Reading the interface between a nanobody and a copper-binding protein

The target is a copper-binding protein from a Betaproteobacteria bacterium, possibly one domain of it: MEMKGVGADKKSEAQSHKGIGTVKKIDPASGKVTIAHGPIATMKWPAMNMTFTVKDKALLGKFSQDKKVEFEFVEQGSDYLITSVK

The starting binder is a nanobody: QVQLVETGGGLVQAGGSLRLSCATSGFTFTNYIEGWYRQAPGKERELVASIINGGYLRYADSVKGRFTISRDNAKNTISLEMNSLKPDDTAVYYCNIKDLSSSKPGNWGQGTQVTVSS

In silico complex, binder last:
């Protein structure tokens, strides 16, 4: 079973990171979106293709093939969860 | 099939050192991230250090300057050299590898306990 944040009585907010990129692949069944993004300095990531998780169905509906997006995400375990997109 | 086996945990006094090793097998990923994570009781699992595609390194702020992640391509192992250990480093340490081209979840080892006494 994948780790989910189950509440301790107090949690630190996960640091939010920003990216800009182009949607390359959407997997609606798994809620995964692959984005060819530019460098993300707060993660020390180069420009690359990266698969992100989108848990919110409404948010997932904002992605489409080849759309350029600005997005925010948080790190959760080994997953990268998108929290907003525009 | 990817398999990950962590070794090298144990009990150590504050200020001491440990070297963790993770034997990896069964993958041929060309675009991947691999790393060490840790989980203390009652806390969420957190990143300690990671390597993207064998070259791009990242460390948690809490371990920077004290821990070193490395990969031995010939042995298919990733290691975490931990120096200047503190009681707050006490946790189960897990290695993980994830294919960045896949929508599948990453792969986890079973973990190795590190206990740092004051």
């Amino acid at each position: 079973m994948e780790m989910k944040g189950v509440g301790a009585d107090k949690k630190s907010e996960a640091q939010s990171h920003k990216g800009i990129g182009t949607v390359k692949k959407i997997d609606p069944a798994s809620g995964k979106v692959t984005i060819a993004h530019g460098p993300i300095a707060t993660m020390k990531w180069p420009a690359m293709n990266m698969t992100f998780t989108v848990k919110d169905k409404a948010l997932l509906g904002k992605f489409s093939q080849d759309k350029k997006v600005e997005f925010e995400f948080v790190e959760q375990g080994s997953d990268y969860l998108i929290t907003s997109v525009k | 099939q990817v398999q990950l086996v962590e070794t090298g945990g144990g009990l150590v006094q504050a200020g001491g050192s440990l070297r963790l090793s993770c034997a990896t097998s069964g993958f041929t990923f060309t675009n991947y991230i691999e790393g060490w994570y840790r989980q203390a009781p009652g806390k969420e699992r957190e990143l300690v250090a990671s390597i993207i595609n064998g070259g791009y390194l990242r460390y948690a702020d809490s371990v920077k300057g004290r821990f070193t992640i490395s990969r031995d391509n010939a042995k298919n192992t990733i290691s975490l050299e931990m120096n200047s250990l503190k009681p707050d480093d006490t946790a189960v340490y897990y290695c993980n590898i994830k294919d960045l081209s896949s929508s599948k979840p990453g792969n986890w080892g079973q973990g190795t306990q590190v206990t740092v006494s004051s």

The site spans target strands bearing Lys25, Asp27, Lys32, Met48 to Thr51, Glu75 and Tyr80, a helical piece with Met43, and loops holding Trp45, Pro46, Gly77 and Ser78. The binder meets it with all three CDR loops and some framework. Residues are numbered sequentially along each chain, not by an antibody scheme, and every change is in the binder. All structures and binding effects here are computed, not measured.

Q: R58Y replaces a CDR2 arginine that rests against the target's Met43 and forms a salt bridge with Glu75. Which is predicted to bind more tightly, this variant or the starting design?

A: The starting design, which stays the current lead. The variant has no reliably modelled position on the target. Tyrosine lacks a positive charge, so losing the salt bridge is a plausible cause.

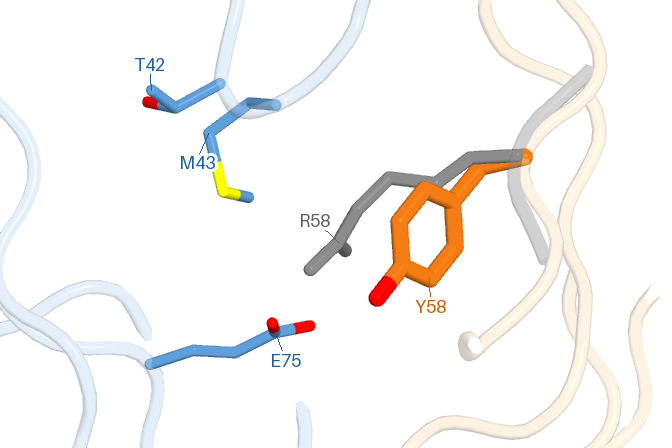
R58Y laid onto the earlier pose near Thr42, Met43 and Glu75, with the old side chain gray, the new one orange and target residues blue. Only one of the repeated predictions is pictured each time, with dashes for its possible hydrogen bonds; the description keeps to bonds found in a majority of the models.

Q: S101D changes a CDR3 serine that only grazes the target's Thr51. Would one anticipate weaker binding than the current lead's?

A: No, better binding is predicted, and S101D is carried forward. Asp101 lightly touches the target's Lys25, Thr34, Asn49 and Thr51. Its negative charge may suit this polar patch and the nearby lysine, though no salt bridge appears.

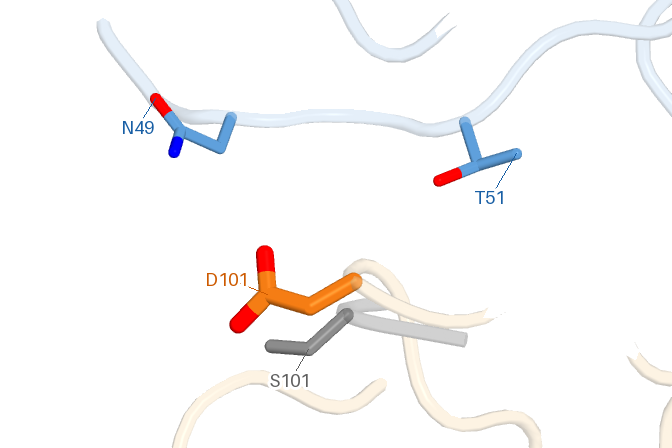
S101D beside the target's Asn49 and Thr51.

Q: N53D alters a CDR2 asparagine in faint contact with the target's Met48. What happens to binding?

A: It likely falls sharply, and no dependable pose emerges. So faint a contact does not explain this, although a charge may be unwelcome beside a greasy methionine.

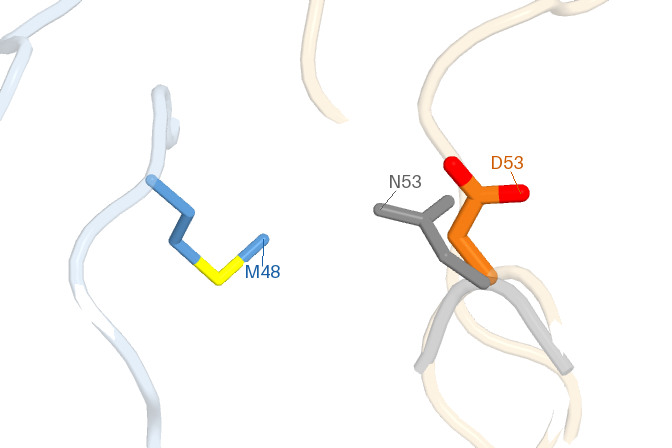
N53D laid onto the earlier pose near the target's Met48.

Q: I33K replaces a CDR1 isoleucine that just brushes the target's Tyr80. What is the consequence for binding, in brief?

A: Greatly enhanced predicted binding, making this the current lead. Lys33 hydrogen-bonds to the target's Tyr80 and Ser78 backbone, probably because its long chain delivers a donor to oxygens that isoleucine cannot satisfy. The binder's Asp101 also gains hydrogen bonds, to the target's Asn49 and, through its own backbone, to Lys25. The binder's Lys64 no longer sits near the like-charged target Lys44.

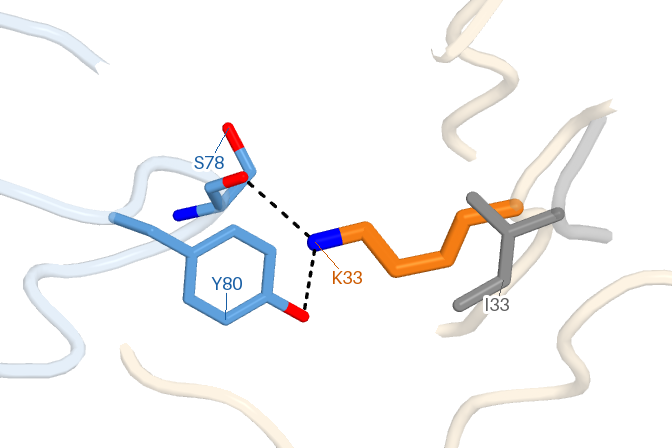
I33K with the target's Ser78 and Tyr80.

Q: K33E replaces that lysine, bonded to the target's Ser78 and Tyr80, while I52V shortens a CDR2 isoleucine lying against the target's Trp45 and Met48. Does binding drop?

A: Yes, predicted binding drops steeply. The binder adopts a different pose, with Glu33 hydrogen-bonding to the target's Asn49 and Val52 hardly reaching that same residue. Both original sets of contacts are gone, so either change could be responsible.

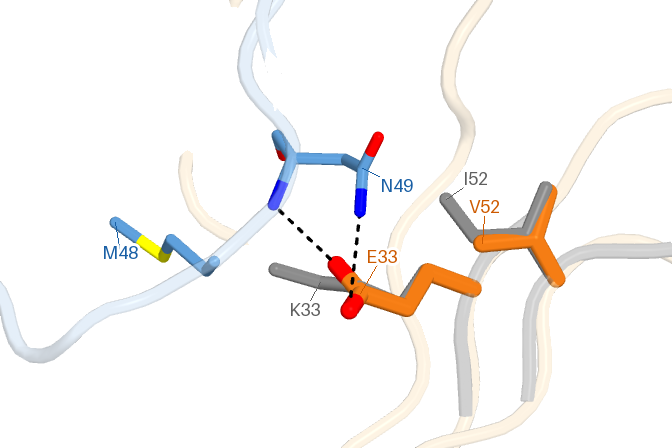
K33E and I52V near the target's Met48 and Asn49, with the old binder laid onto the new pose.

Q: Y56E removes a CDR2 tyrosine resting on the target's Pro46, and S102N changes a CDR3 serine whose backbone hydrogen-bonds to the target's Thr51. Which binds more tightly, this variant or the current lead?

A: The current lead, by a wide predicted margin. The variant cannot be placed with confidence. Aromatic rings stack well on proline and glutamate offers no such face, but S102N may share the blame.

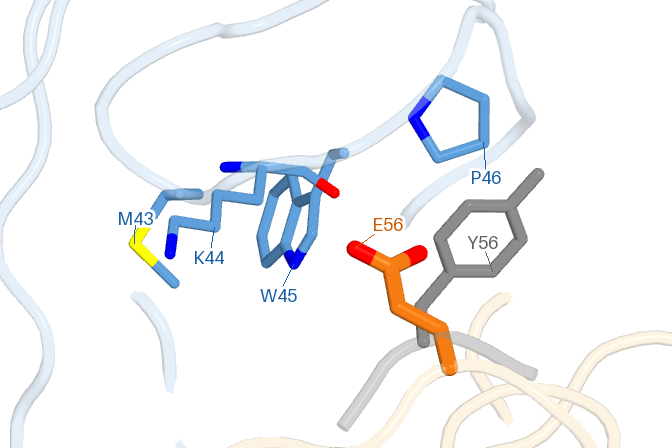
Y56E laid onto the earlier pose beside the target's Met43, Lys44, Trp45 and Pro46.

Q: I52W enlarges the isoleucine that lies against the target's Trp45 and Met48. Would one anticipate weaker binding?

A: Yes, much weaker binding is predicted, with no trustworthy pose. Tryptophan is hydrophobic too, but its rigid double ring probably fits poorly where isoleucine sits.

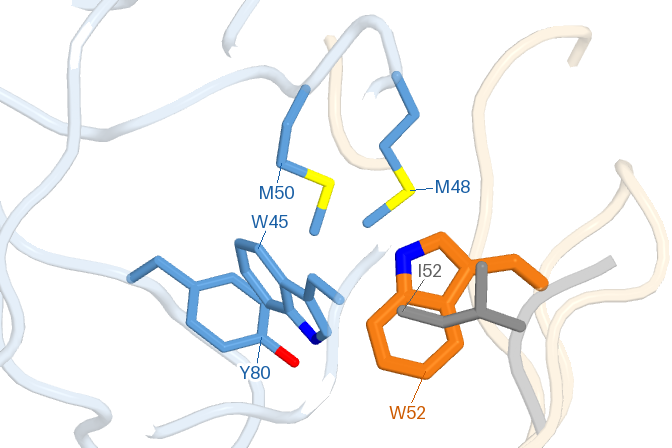
I52W among the target's Trp45, Met48, Met50 and Tyr80.

Q: G55R changes a CDR2 glycine with no lasting target contact. S103A changes a CDR3 serine that touches the target's Asp27 and Lys32 and hydrogen-bonds to Asp27. What happens to binding?

A: It likely goes up, and both changes join the current lead. Ala103 still touches both target residues without the hydrogen bond, while Arg55 finds no steady partner. The contacts do not explain the gain, and this pair alone cannot show which change earns it.

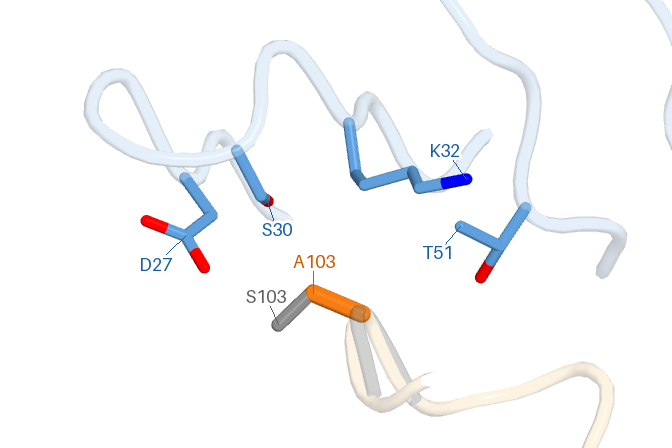
S103A near the target's Asp27, Ser30, Lys32 and Thr51.

Q: K33I restores isoleucine in place of the lysine bonded to the target's Ser78 and Tyr80. How would one summarise the effect?

A: Greatly reduced predicted binding. Ile33 merely skims Tyr80, and the binder's Asp101 loses its hydrogen bond to the target's Asn49. This mirrors the earlier gain and suggests that Lys33 also helps seat CDR3.

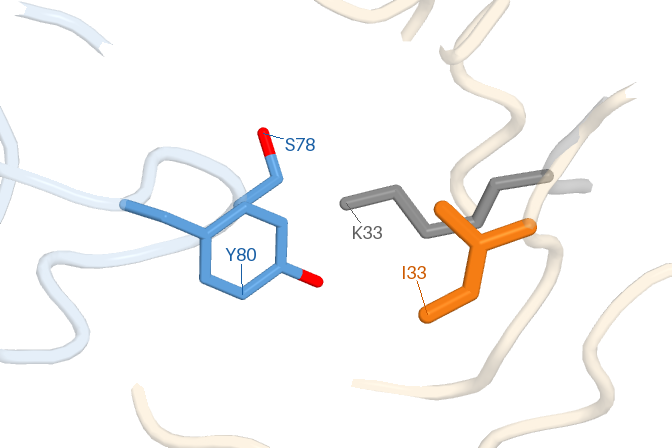
K33I with the target's Ser78 and Tyr80.

Q: Y56D replaces the tyrosine resting on the target's Pro46, with no accompanying change. Does binding drop?

A: Yes, it is predicted to drop heavily, and the pose becomes uncertain. A short, charged side chain presumably cannot cover the proline as a ring does. This also suggests that Y56E could have sufficed for the earlier loss.

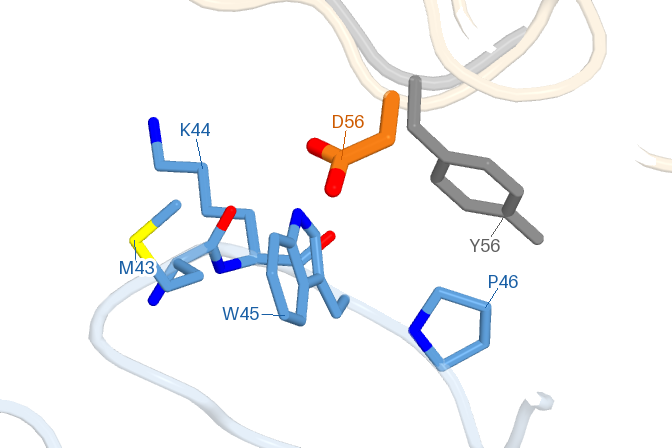
Y56D laid onto the earlier pose beside the target's Met43, Lys44, Trp45 and Pro46.

Q: A103S returns serine to the position where alanine touches the target's Asp27 and Lys32. Which binds more tightly, this variant or the current lead?

A: Neither; they look equivalent in the prediction, and Ala103 stays. Ser103 regains the hydrogen bond to Asp27 to no evident benefit, perhaps because water serves that aspartate equally well. By inference, the earlier paired gain owes more to G55R, for reasons the contacts leave open.

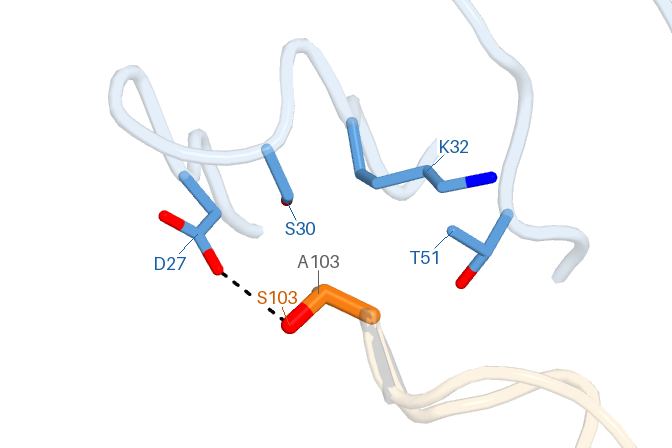
A103S near the target's Asp27, Ser30, Lys32 and Thr51.

Q: D101L replaces the aspartate that hydrogen-bonds to the target's Asn49 and, through its backbone, to Lys25. Would one anticipate weaker binding?

A: Yes, far weaker binding is expected. Leu101 leans on Asn49 and makes a backbone hydrogen bond to the target's Thr51, while the binder's Leu100 loses one to Thr51 and Ala103 leaves the target's Asp27. The binder's Lys98 and Leu100 pick up contacts with the target's Ser78 and Met48, respectively, but these apparently cannot replace the polar bonds.

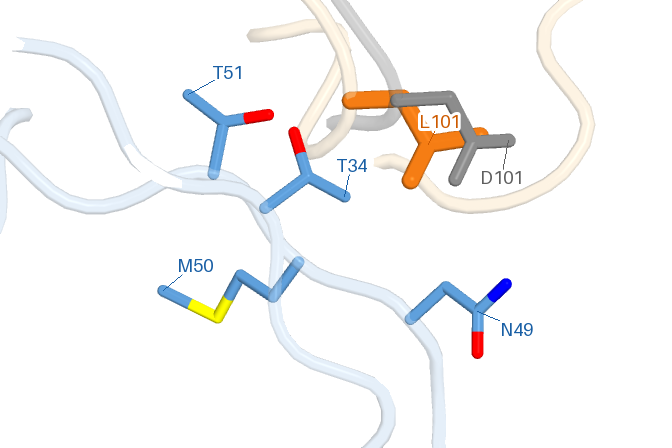
D101L beside the target's Thr34, Asn49, Met50 and Thr51.

Q: L100Q changes a CDR3 leucine that lies against the target's Met50 and hydrogen-bonds through its backbone to Thr51. What happens to binding?

A: It likely goes down a long way. Gln100 keeps the same contacts, so they alone do not explain the loss. Probably a polar amide is a poorer neighbour for methionine than a hydrocarbon is.

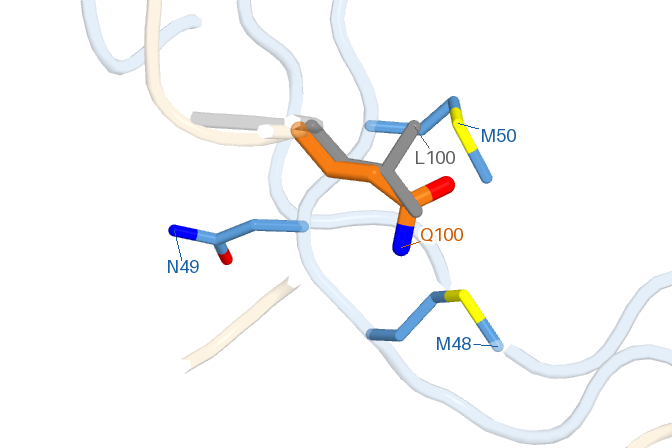
L100Q beside the target's Met48, Asn49 and Met50.

Q: I52H puts histidine where isoleucine meets the target's Trp45 and Met48. What is the consequence for binding?

A: Much reduced predicted binding, with no convincing pose. A flat, polar ring seems to match this hydrophobic patch in neither shape nor chemistry.

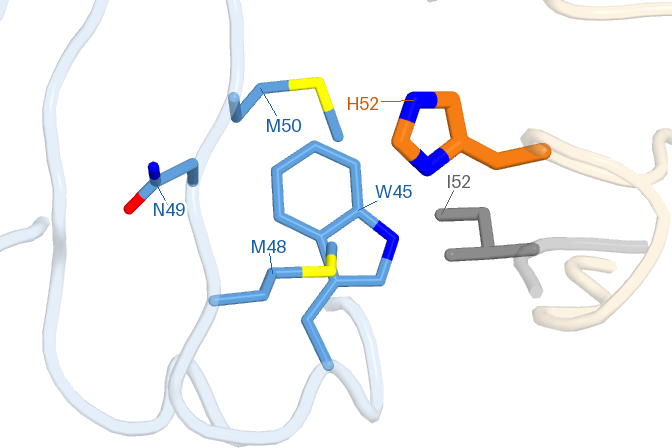
I52H among the target's Trp45, Met48, Asn49 and Met50.

Q: K33Y replaces the lysine bonded to the target's Ser78 and Tyr80, and A103P replaces the alanine touching the target's Asp27 and Lys32. Does binding drop?

A: Yes, a large drop is predicted, and the pose shifts. Tyr33 only grazes the target's Met50 and Tyr80, Pro103 meets Lys25, and the binder's Ile52 reaches the target's Pro46. The binder's Asn31 and Leu100 lose their hydrogen bonds to the target's Asn49 and Thr51, respectively. Losing the lysine could suffice, but proline may also distort CDR3.

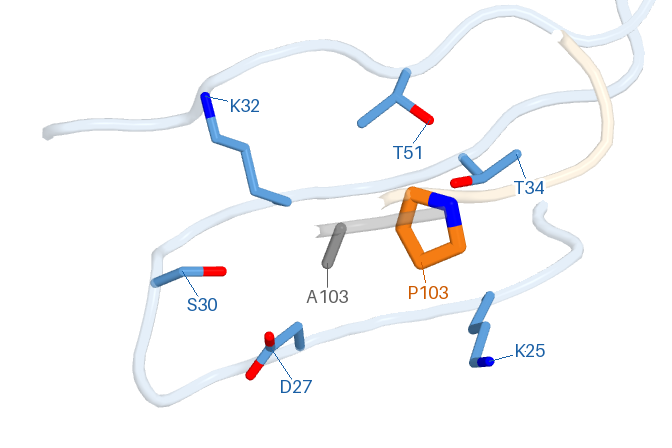
A103P near the target's Lys25, Asp27, Lys32 and Thr51.

Q: N31D changes a CDR1 asparagine that hydrogen-bonds to the target's Asn49 backbone, and D101L again removes the aspartate bonded to the target's Lys25 and Asn49. Which binds more tightly, this variant or the current lead?

A: The current lead is predicted to, by far. Asp31, unable to donate that hydrogen bond, lies against the target's Met48. Leu101 again contacts the target's Asn49 and Thr51, and the binder's Ala103 parts from Asp27. D101L is very costly alone, so the effect of N31D remains unclear.

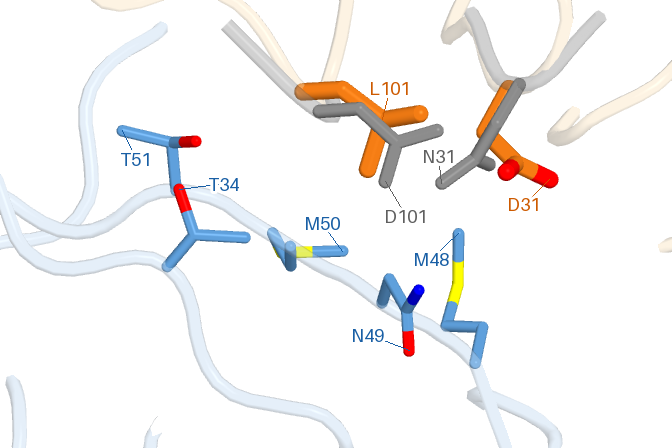
D101L and N31D with the target's Thr34, Met48, Asn49, Met50 and Thr51.

Q: I52L swaps the isoleucine against the target's Trp45 and Met48 for its isomer, and Y56W enlarges the ring on the target's Pro46. Would one anticipate weaker binding?

A: Yes, much weaker binding is predicted. Both new residues keep the old partners, yet the binder's Asp101 loses its hydrogen bond to the target's Asn49. Altered shapes in CDR2 may disturb the fit farther away, though neither change can be singled out.

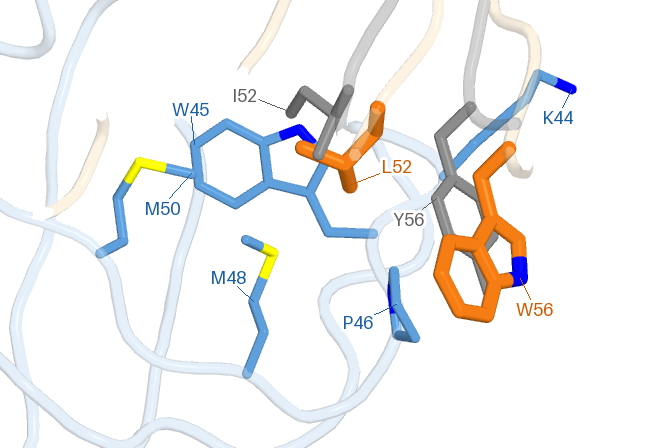
I52L and Y56W beside the target's Trp45, Pro46, Met48 and Met50.

Q: R58S removes the arginine that touches the target's Met43 and pairs with Glu75, while S102G changes a serine now only brushing the target's Lys25 and Thr51. What happens to binding?

A: It likely falls steeply, and the binder has no reliable placement. As with R58Y, the missing salt bridge is a suspect, although glycine could also loosen CDR3.

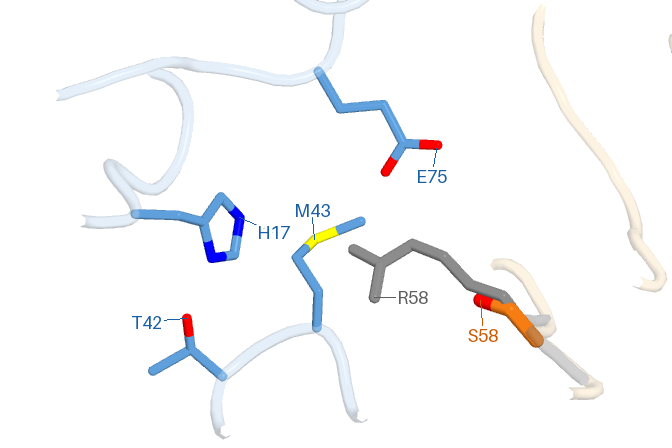
R58S laid onto the earlier pose near the target's His17, Thr42, Met43 and Glu75.

The best design overall carries I33K, G55R, S101D and S103A. Its interface is confidently modelled, and it is predicted to bind far better than the start: QVQLVETGGGLVQAGGSLRLSCATSGFTFTNYKEGWYRQAPGKERELVASIINGRYLRYADSVKGRFTISRDNAKNTISLEMNSLKPDDTAVYYCNIKDLDSAKPGNWGQGTQVTVSS

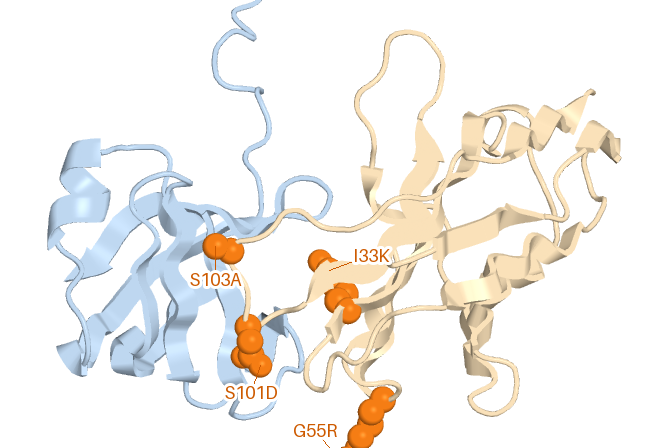
The whole final complex, with the target pale blue, the binder pale orange and side chains that differ from the start as orange spheres.

The predictions favor a binder with hydrophobic contacts flanked by well-placed polar groups. It should offer Ile52 to the target's Trp45 and Met48, Tyr56 to Pro46, and Leu100 to Met50, with the Leu100 backbone bonding to Thr51. Around these, they favor Lys33 donating hydrogen bonds to the target's Ser78 and Tyr80, Asp101 engaging Asn49 near Lys25, and Arg58 pairing with Glu75.

The binder's Asn31 bonds to the target's Asn49 backbone, and framework Tyr37 and Trp108 cover the target's Ser78 loop, but none is tested alone. Binder position 103 accepts alanine or serine, and Arg55 appears helpful without a steady contact.

The predictions argue against large or polar rings at binder position 52, aspartate at 53 or 56, glutamine at 100, and giving up the charged residues at 33, 58 or 101. Even a variant that keeps its local contacts can fare much worse, so shape and polarity deserve as much attention as which residues touch.